User: What surface does this small helical binder cover on its target, a MarR family winged helix-turn-helix transcriptional regulator from Comamonadaceae?

Target: MAPIDITLILEQAQRRLSRELDRVLSEVGAPAEQWRVLDKLSDESGRPIGELAQQLSMNPPTMTKLIDRMVAAGLVQRIVDDEDSRRVLVFITDAGLVLFGKLSQKATEFHEGLAESLNAREALQLSKLLGHLTNRLN

Starting binder: MSYRMNLQRFYEQMKDQLERVPGSPEVEEFLRFYEKHKGKSELDDAEYDEFSDILARLMARVQAA

Predicted complex (target, then binder):
């Protein structure tokens, strides 16, 4: 039996899952990457773009373009820090909070649907095996 | 249960986005909801569900424009 190419299998699974999640969330107002930004801002604190880029593993120019689109859509806003005029913080808006709740409900439904396509035992075992794999690769 | 909501503040935050898709059914839905409920400080469960659906459709339209 040929060895299992776990790397390829994981890449294919991640790409398909990301594409499906993005399709589902876009139908309810925003793509998955915007939902992830809203999640990081959902405590209503201000965060600099560099922090958001680091937390979401995106390069800063890509994060800047994403934030620009979200500002244009009314989901977030930039506020210059009163105490440091070179510091700009991103905050979620009221519209962003309402949409975040809707998007999060849909993301939960999506992930519950995945768990149902695997029985509960299989889903738990998969989570454990992926955890073991990542721990061994430190 | 009820949800604290300042619809006037919400409307002011969204003015520029509403102007990007003028006359669309989604904007008309939002404005009708706003006019009906703008004096409230809270929305009940059904009102909040309706509002979040209207907002989702509006946002999909705004981001497609």
């Amino acid at each position: 039996m040929a060895p299992i190419d776990i790397t390829l299998i994981l890449e294919q699974a991640q790409r398909r899952l990301s594409r499906e999640l993005d399709r589902v969330l876009s139908e309810v107002g925003a793509p998955a990457e915007q939902w992830r930004v809203l999640d990081k801002l959902s405590d209503e604190s201000g965060r600099p773009i560099g922090e958001l880029a680091q937390q979401l593993s995106m390069n800063p120019p890509t994060m800047t373009k994403l934030i620009d689109r979200m500002v244009a859509a009314g989901l977030v806003q930039r506020i210059v820090d009163d105490e440091d005029s070179r510091r700009v913080l991103v905050f979620i808006t009221d519209a962003g909070l309402v949409l975040f709740g809707k998007l999060s409900q849909k993301a939960t439904e999506f992930h519950e649907g995945l768990a149902e396509s695997l029985n509960a035992r299989e889903a738990l075992q998969l989570s454990k095996l992926l955890g073991h794999l990542t721990n061994r690769l430190n | 249960m009820s949800y604290r909501m300042n619809l006037q503040r919400f409307y002011e935050q969204m003015k520029d986005q509403l102007e990007r898709v003028p006359g669309s059914p989604e904007v008309e839905e939002f404005l009708r909801f706003y006019e009906k409920h703008k004096g409230k400080s809270e929305l009940d469960d059904a009102e909040y569900d309706e509002f979040s659906d209207i907002l989702a459709r509006l946002m999909a339209r705004v981001q497609a424009a």

Reply: It covers a largely nonpolar patch including the target's V28, A73, L75, A95, V98 and L99, bordered by charged D94 and K102. The binder meets it with its first and third helices. Every structure and binding outcome here is computed, with nothing measured.

User: Take that binder as the reference. Is swapping its F to Y at position 10, Q to E at 17 and A to H at 56 harmful or helpful?

Reply: Very harmful, by prediction. In the reference, F10 rests on the target's D94 and A95, Q17 hydrogen-bonds to its A72 backbone, and A56 touches its V28. The variant has no reliable pose, and no single swap can be blamed.

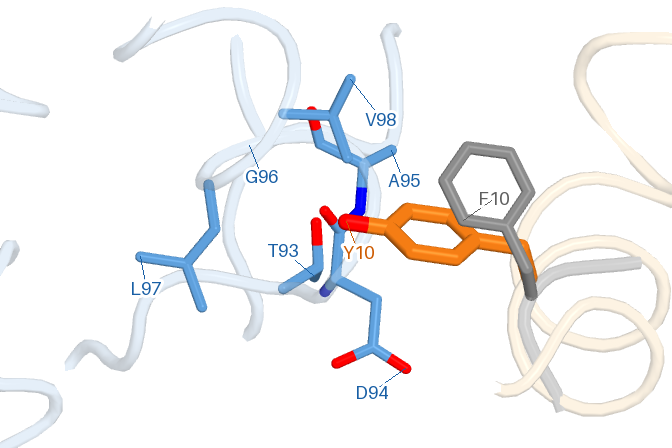
F to Y at position 10, overlaid on the earlier pose near D94, A95 and V98, with the old side chain gray, the new orange and target residues blue. Each close-up shows one of several predicted models, with close polar atoms joined by dashes; the text goes by what most predictions agree on, which may be fewer bonds.

User: Would you keep or drop F to Y at position 10 with Y to F at 48?

Reply: Drop it; predicted binding suffers. Y10 retains the contacts with the target's D94 and A95, and F48 settles against its V98, but the binder's M14, R20 and F51 lose contacts. The added hydroxyl at 10 may suit this spot poorly, though either swap could be responsible.

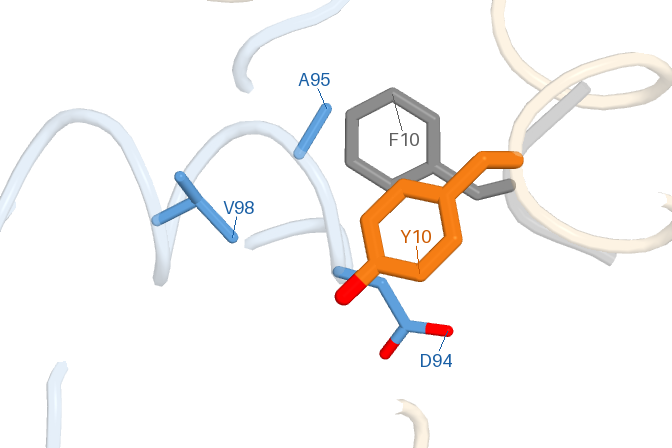
F to Y at position 10, beside the target's D94, A95 and V98.

User: What's the likely effect of A to K at position 60?

Reply: Likely no real change in binding. Alanine only grazes the target's S26 and G29, and lysine adds just a brush with E27, without pairing with its charge.

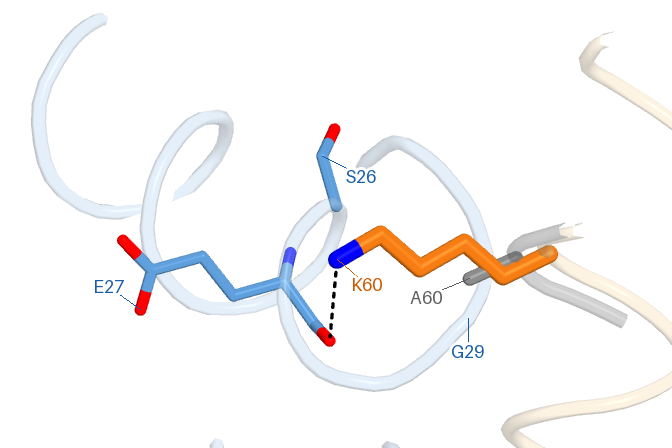
A to K at position 60, near the target's S26, E27 and G29.

User: Is Q to N at position 13 with S to Q at 52 an improvement?

Reply: No, a large predicted setback, with no dependable pose. Q13 lies against the target's D94, while S52 skims its V98 and K102. Asparagine might fall short, or glutamine might crowd the third helix.

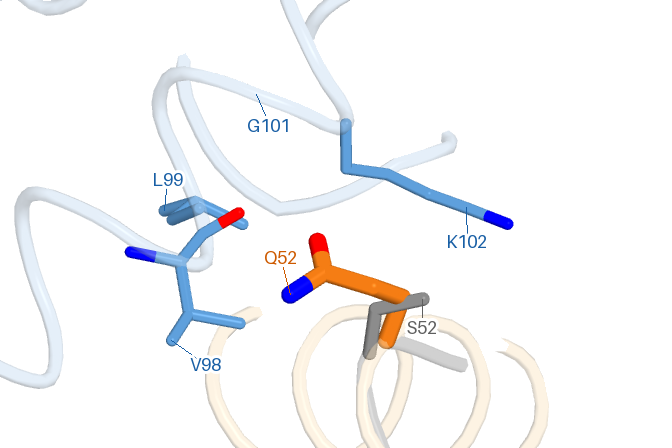
S to Q at position 52, overlaid on the earlier pose near the target's V98 and K102.

User: Does V to I at position 62 make a stronger or weaker binder?

Reply: Stronger, as modelled, so it becomes the reference. Both side chains only graze the target's A73, so the contacts don't explain the gain.

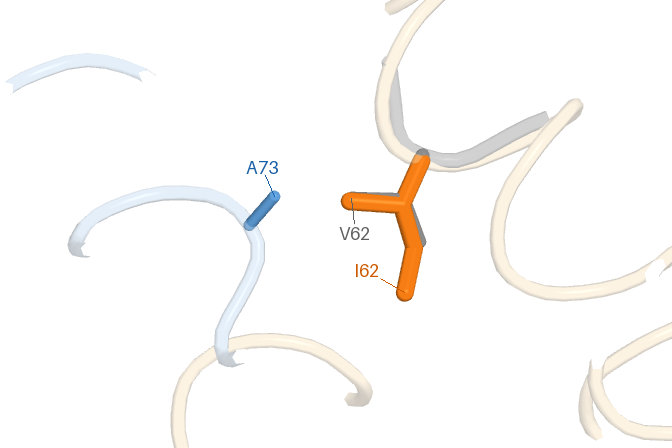
V to I at position 62, near the target's A73.

User: Do F to Y at position 10, A to Y at 56 and Q to E at 63 harm or help?

Reply: They are predicted to harm it badly, leaving no trustworthy pose. The reference's Q63 hydrogen-bonds to the target's G29 backbone and Q34, and glutamate lacks its hydrogen-donating amide. The tyrosines also alter contacts with target A95 and V28, so the cause is unresolved.

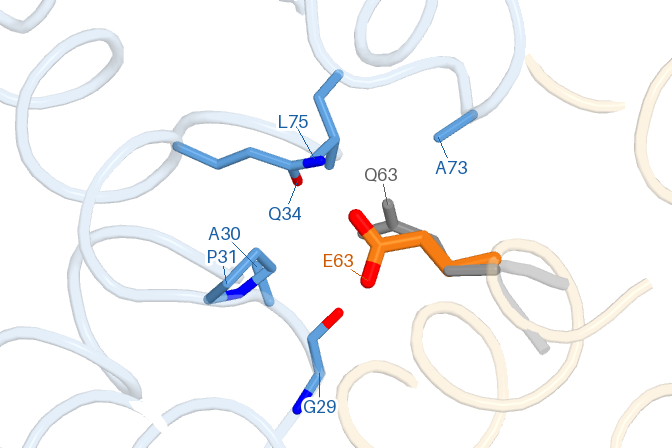
Q to E at position 63, overlaid on the earlier pose near the target's G29, Q34 and A73.

User: Keep or drop R to E at position 20?

Reply: Drop it; computed binding suffers greatly. Arginine hydrogen-bonds to the target's A72 backbone, which glutamate hardly reaches, and the binder's M59 loses target A73. A backbone carbonyl plausibly favors a positive donor over an acid.

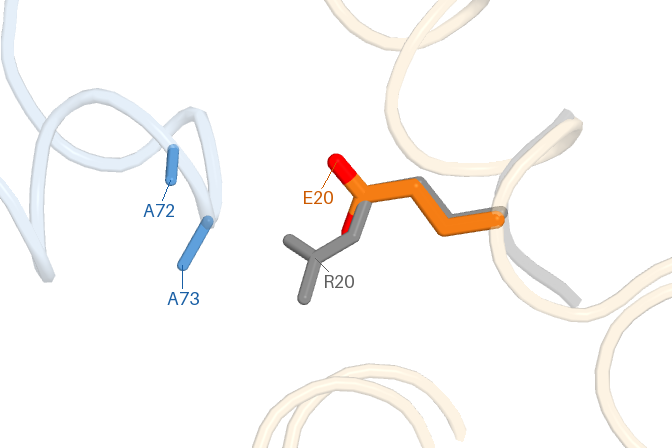
R to E at position 20, near the target's A72 and A73.

User: What should I expect from Y to N at position 48 with I to E at 62?

Reply: Likely a large loss in binding, with no settled pose. The old residues only brush the target's V98 and A73, respectively. Making both polar might weaken the binder's own packing, but that is a guess.

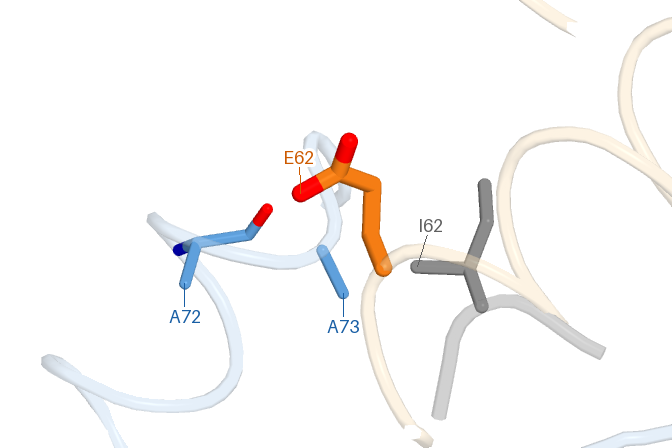
I to E at position 62, with the target's A72 and A73.

User: Does S to A at position 52 with L to Q at 55 improve on the reference?

Reply: No, it is predicted to be far worse and finds no reliable pose. L55 sits against the target's nonpolar A95 and V98, an awkward place for an amide. Losing the serine hydroxyl near target K102 may also matter.

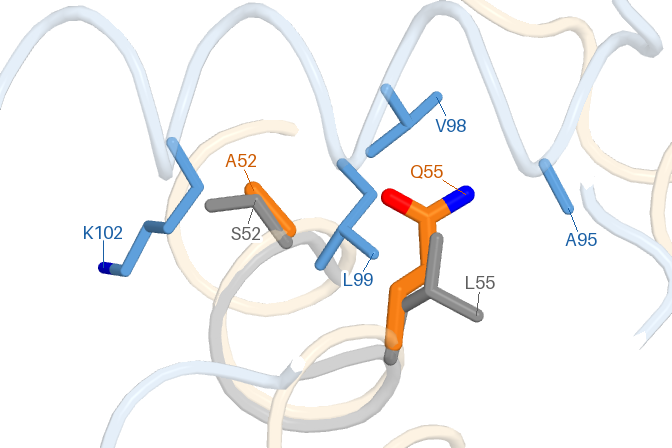
L to Q at position 55 and S to A at 52, overlaid on the earlier pose near the target's A95, V98 and K102.

User: Stronger or weaker with D to E at position 49 and M to I at 59?

Reply: Stronger in prediction, and both carry forward. D49 has no steady contact, whereas the longer E49 forms a salt bridge with the target's K102. I59 gives up methionine's contacts with target G29 and A73 but keeps L75 and L99, good partners for a branched nonpolar side chain. Either swap could supply the gain.

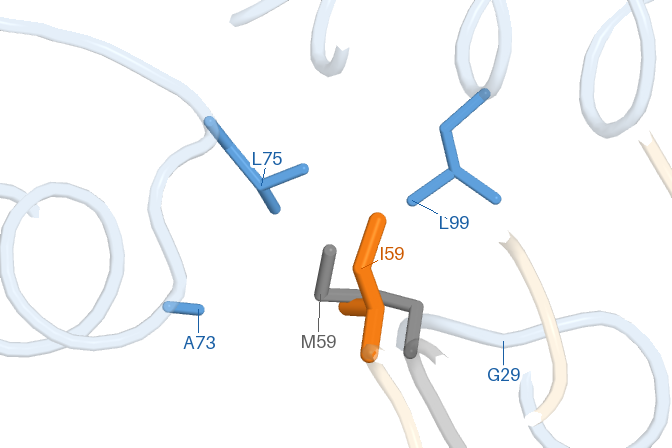
M to I at position 59, among the target's G29, A73, L75 and L99.

User: Is M to L at position 14 harmful or helpful?

Reply: Neither; it is modelled as roughly neutral, so methionine stays. Leucine presses on the target's A95, which methionine now only skims, but the closer contact brings no evident benefit.

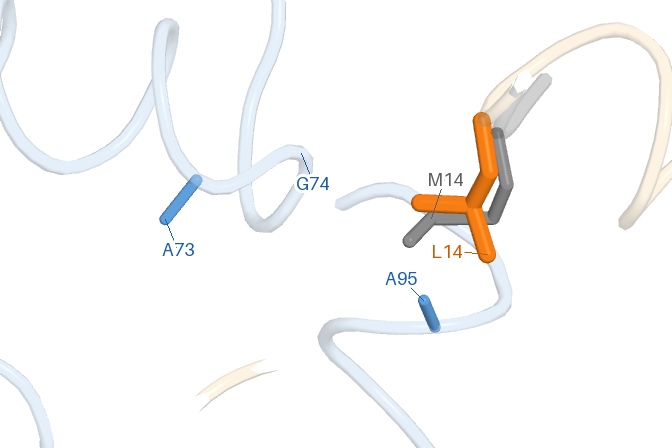
M to L at position 14, near the target's A73, G74 and A95.

User: Would you keep A to K at position 56?

Reply: Drop it; predicted binding falls sharply. Alanine now rests against the target's K102. Lysine instead touches V28 and hydrogen-bonds to the E27 backbone, while the binder's F10, Q17 and I59 lose target V98, A73 and L99, respectively. Its bulk probably shifts the binder despite the new bond.

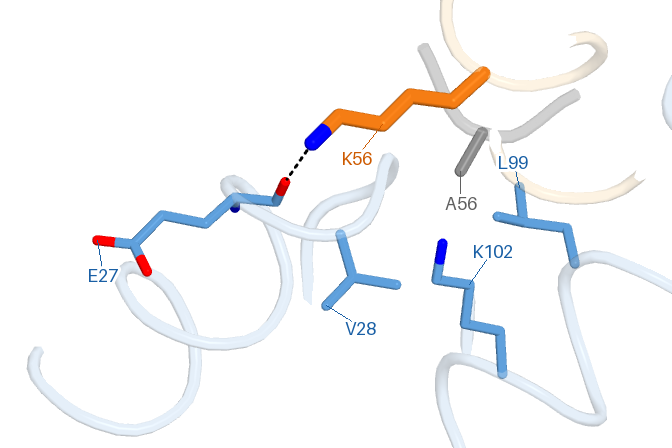
A to K at position 56, near the target's E27, V28 and K102.

User: What's the likely effect of S to L at position 52?

Reply: Likely a heavy loss in binding, with no dependable pose. Serine lies near the target's V98 and K102. Since variants with glutamine or alanine here also lose the pose, albeit alongside other swaps, serine's small size and polarity may both count.

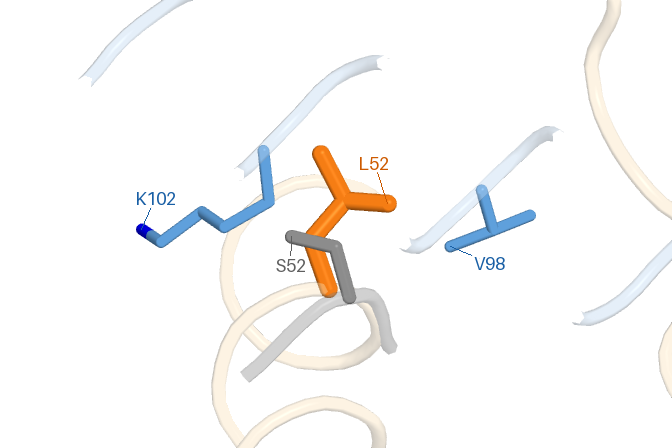
S to L at position 52, beside the target's V98 and K102.

User: Is G to D at position 39 an improvement?

Reply: No, predicted binding is roughly equal, and glycine stays. This binder loop position makes no steady target contact with either residue.

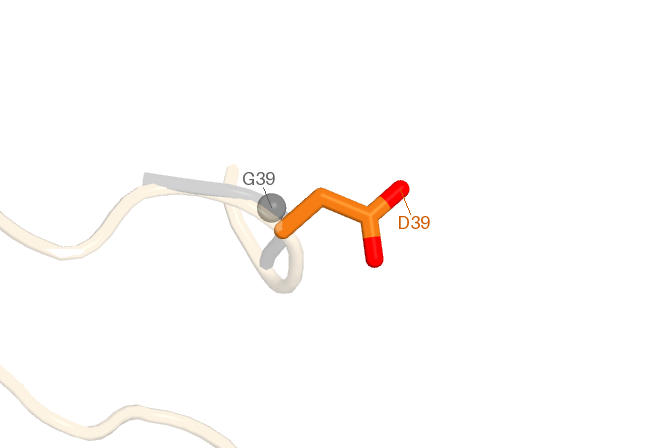
G to D at position 39, with no target residue close enough to draw.

User: Is the binder stronger or weaker with F to M at position 10, Q to E at 13 and A to K at 60?

Reply: Stronger, by computation, making this the reference. M10 keeps the target's D94 and A95 but loses V98. E13 retains the hydrogen bond to the D94 backbone, though it brings like charges together. K60 reaches target E27 and bonds to its backbone, where alanine only brushed G29. That lysine alone is neutral in an earlier step, so credit remains uncertain.

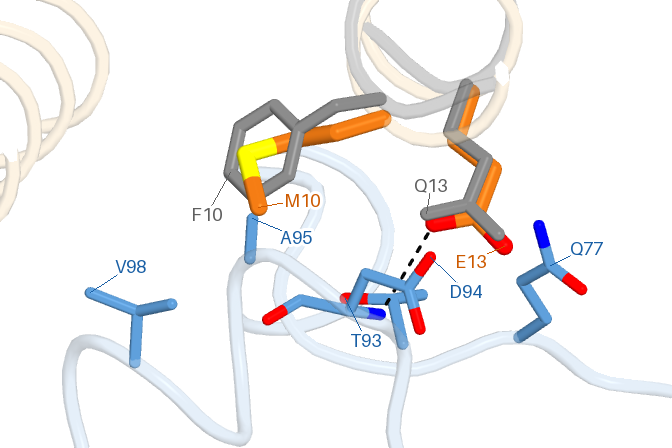
F to M at position 10 and Q to E at 13, near the target's T93, D94 and A95.

User: Does R to K at position 9 with A to V at 56 harm or help?

Reply: It is expected to harm binding. K9 preserves the salt bridge with the target's D94, but V56 only grazes V28 and K102, where alanine nestles against them. Valine's branching may fit poorly, though the swaps aren't separated.

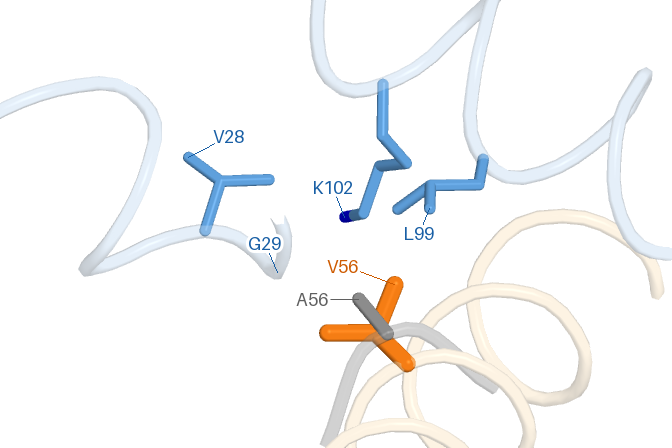
A to V at position 56, near the target's V28, G29, L99 and K102.

User: Keep or drop F to L at position 51 with A to G at 56?

Reply: Keep both; predicted binding improves. L51 loses a faint contact with the target's V98, and G56 only skims V28. Meanwhile the binder's S52 settles against target K102, and its K60 trades the backbone bond for a salt bridge with E27. Glycine may let the helix sit closer, but leucine could contribute too.

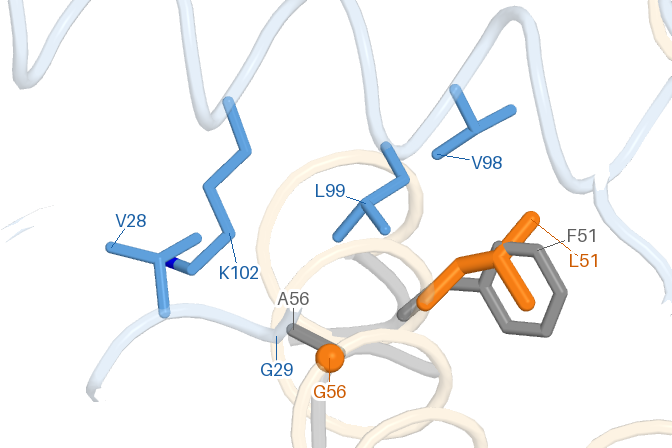
A to G at position 56 and F to L at 51, near the target's V28, V98 and K102.

User: What's the likely effect of R to Y at position 20 with Q to E at 63?

Reply: Likely a loss in binding. R20 now barely reaches the target's A72, and tyrosine makes no steady contact. E63 stays against target A73 but loses the hydrogen bonds to G29 and Q34, a plausible though unisolated cause.

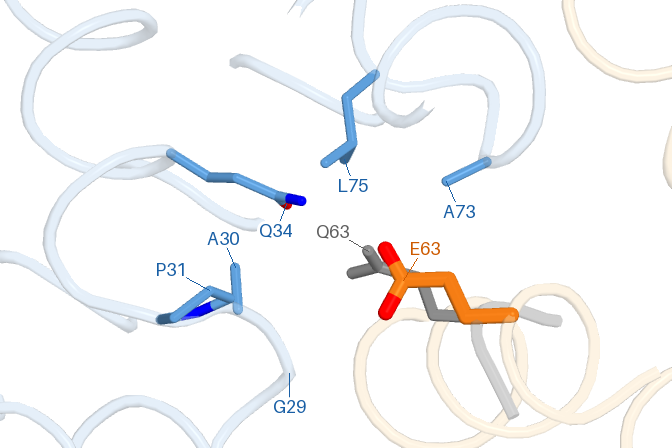
Q to E at position 63, near the target's G29, Q34 and A73.

User: Is M to W at position 14 with Q to F at 63 an improvement?

Reply: No, a major predicted setback. W14 keeps the target's A95 and adds a hydrogen bond to its G74 backbone. F63 still touches target A73 but cannot make glutamine's bonds to G29 and Q34, and the binder's K60 loses its salt bridge. Added bulk or lost polar contacts could be responsible.

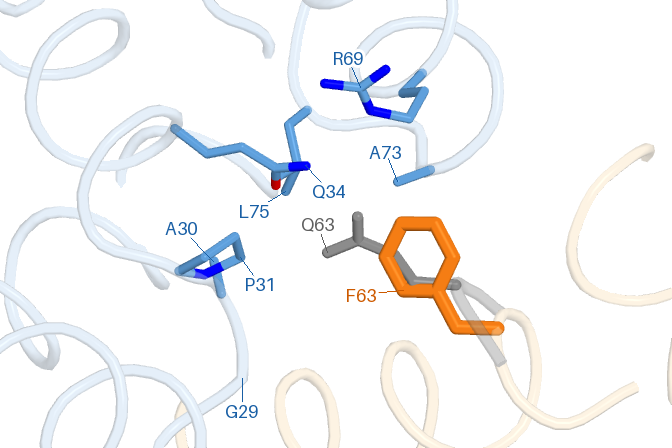
Q to F at position 63, near the target's G29, Q34 and A73.

User: Which design comes out best, and what does this target want?

Reply: The best is the reference that gains L51 and G56, predicted to bind far better than the start, with a confidently modelled interface. It also carries M10, E13, E49, I59, K60 and I62.

Final binder: MSYRMNLQRMYEEMKDQLERVPGSPEVEEFLRFYEKHKGKSELDDAEYEELSDILGRLIKRIQAA

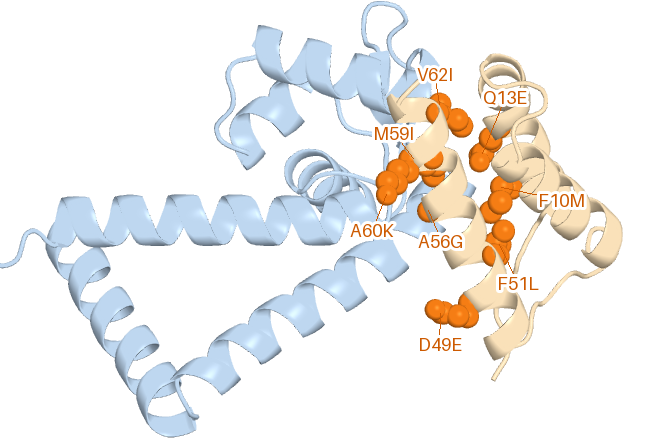
The final complex, with the target pale blue, the binder pale orange and side chains that differ from the start as orange spheres.

The predictions favor a nonpolar center: the binder's M10, M14, Y48, L55 and I59 cover the target's A95, V98, L75 and L99. Around it, binder R9, D53 and K60 pair with the opposite charges of target D94, K102 and E27. Binder E13 and Q17 hydrogen-bond to the target's backbone, and Q63 offers an amide to G29 and Q34.

They also favor serine at binder position 52, glycine or alanine at 56, arginine at 20 and isoleucine at 62. They argue against leucine at 52, lysine at 56 and glutamate at 20. With less certainty, since those swaps come only in combination, they disfavor tyrosine at 10, other bulky residues at 56, polar residues at 55 or 62, and replacing the glutamine at 63.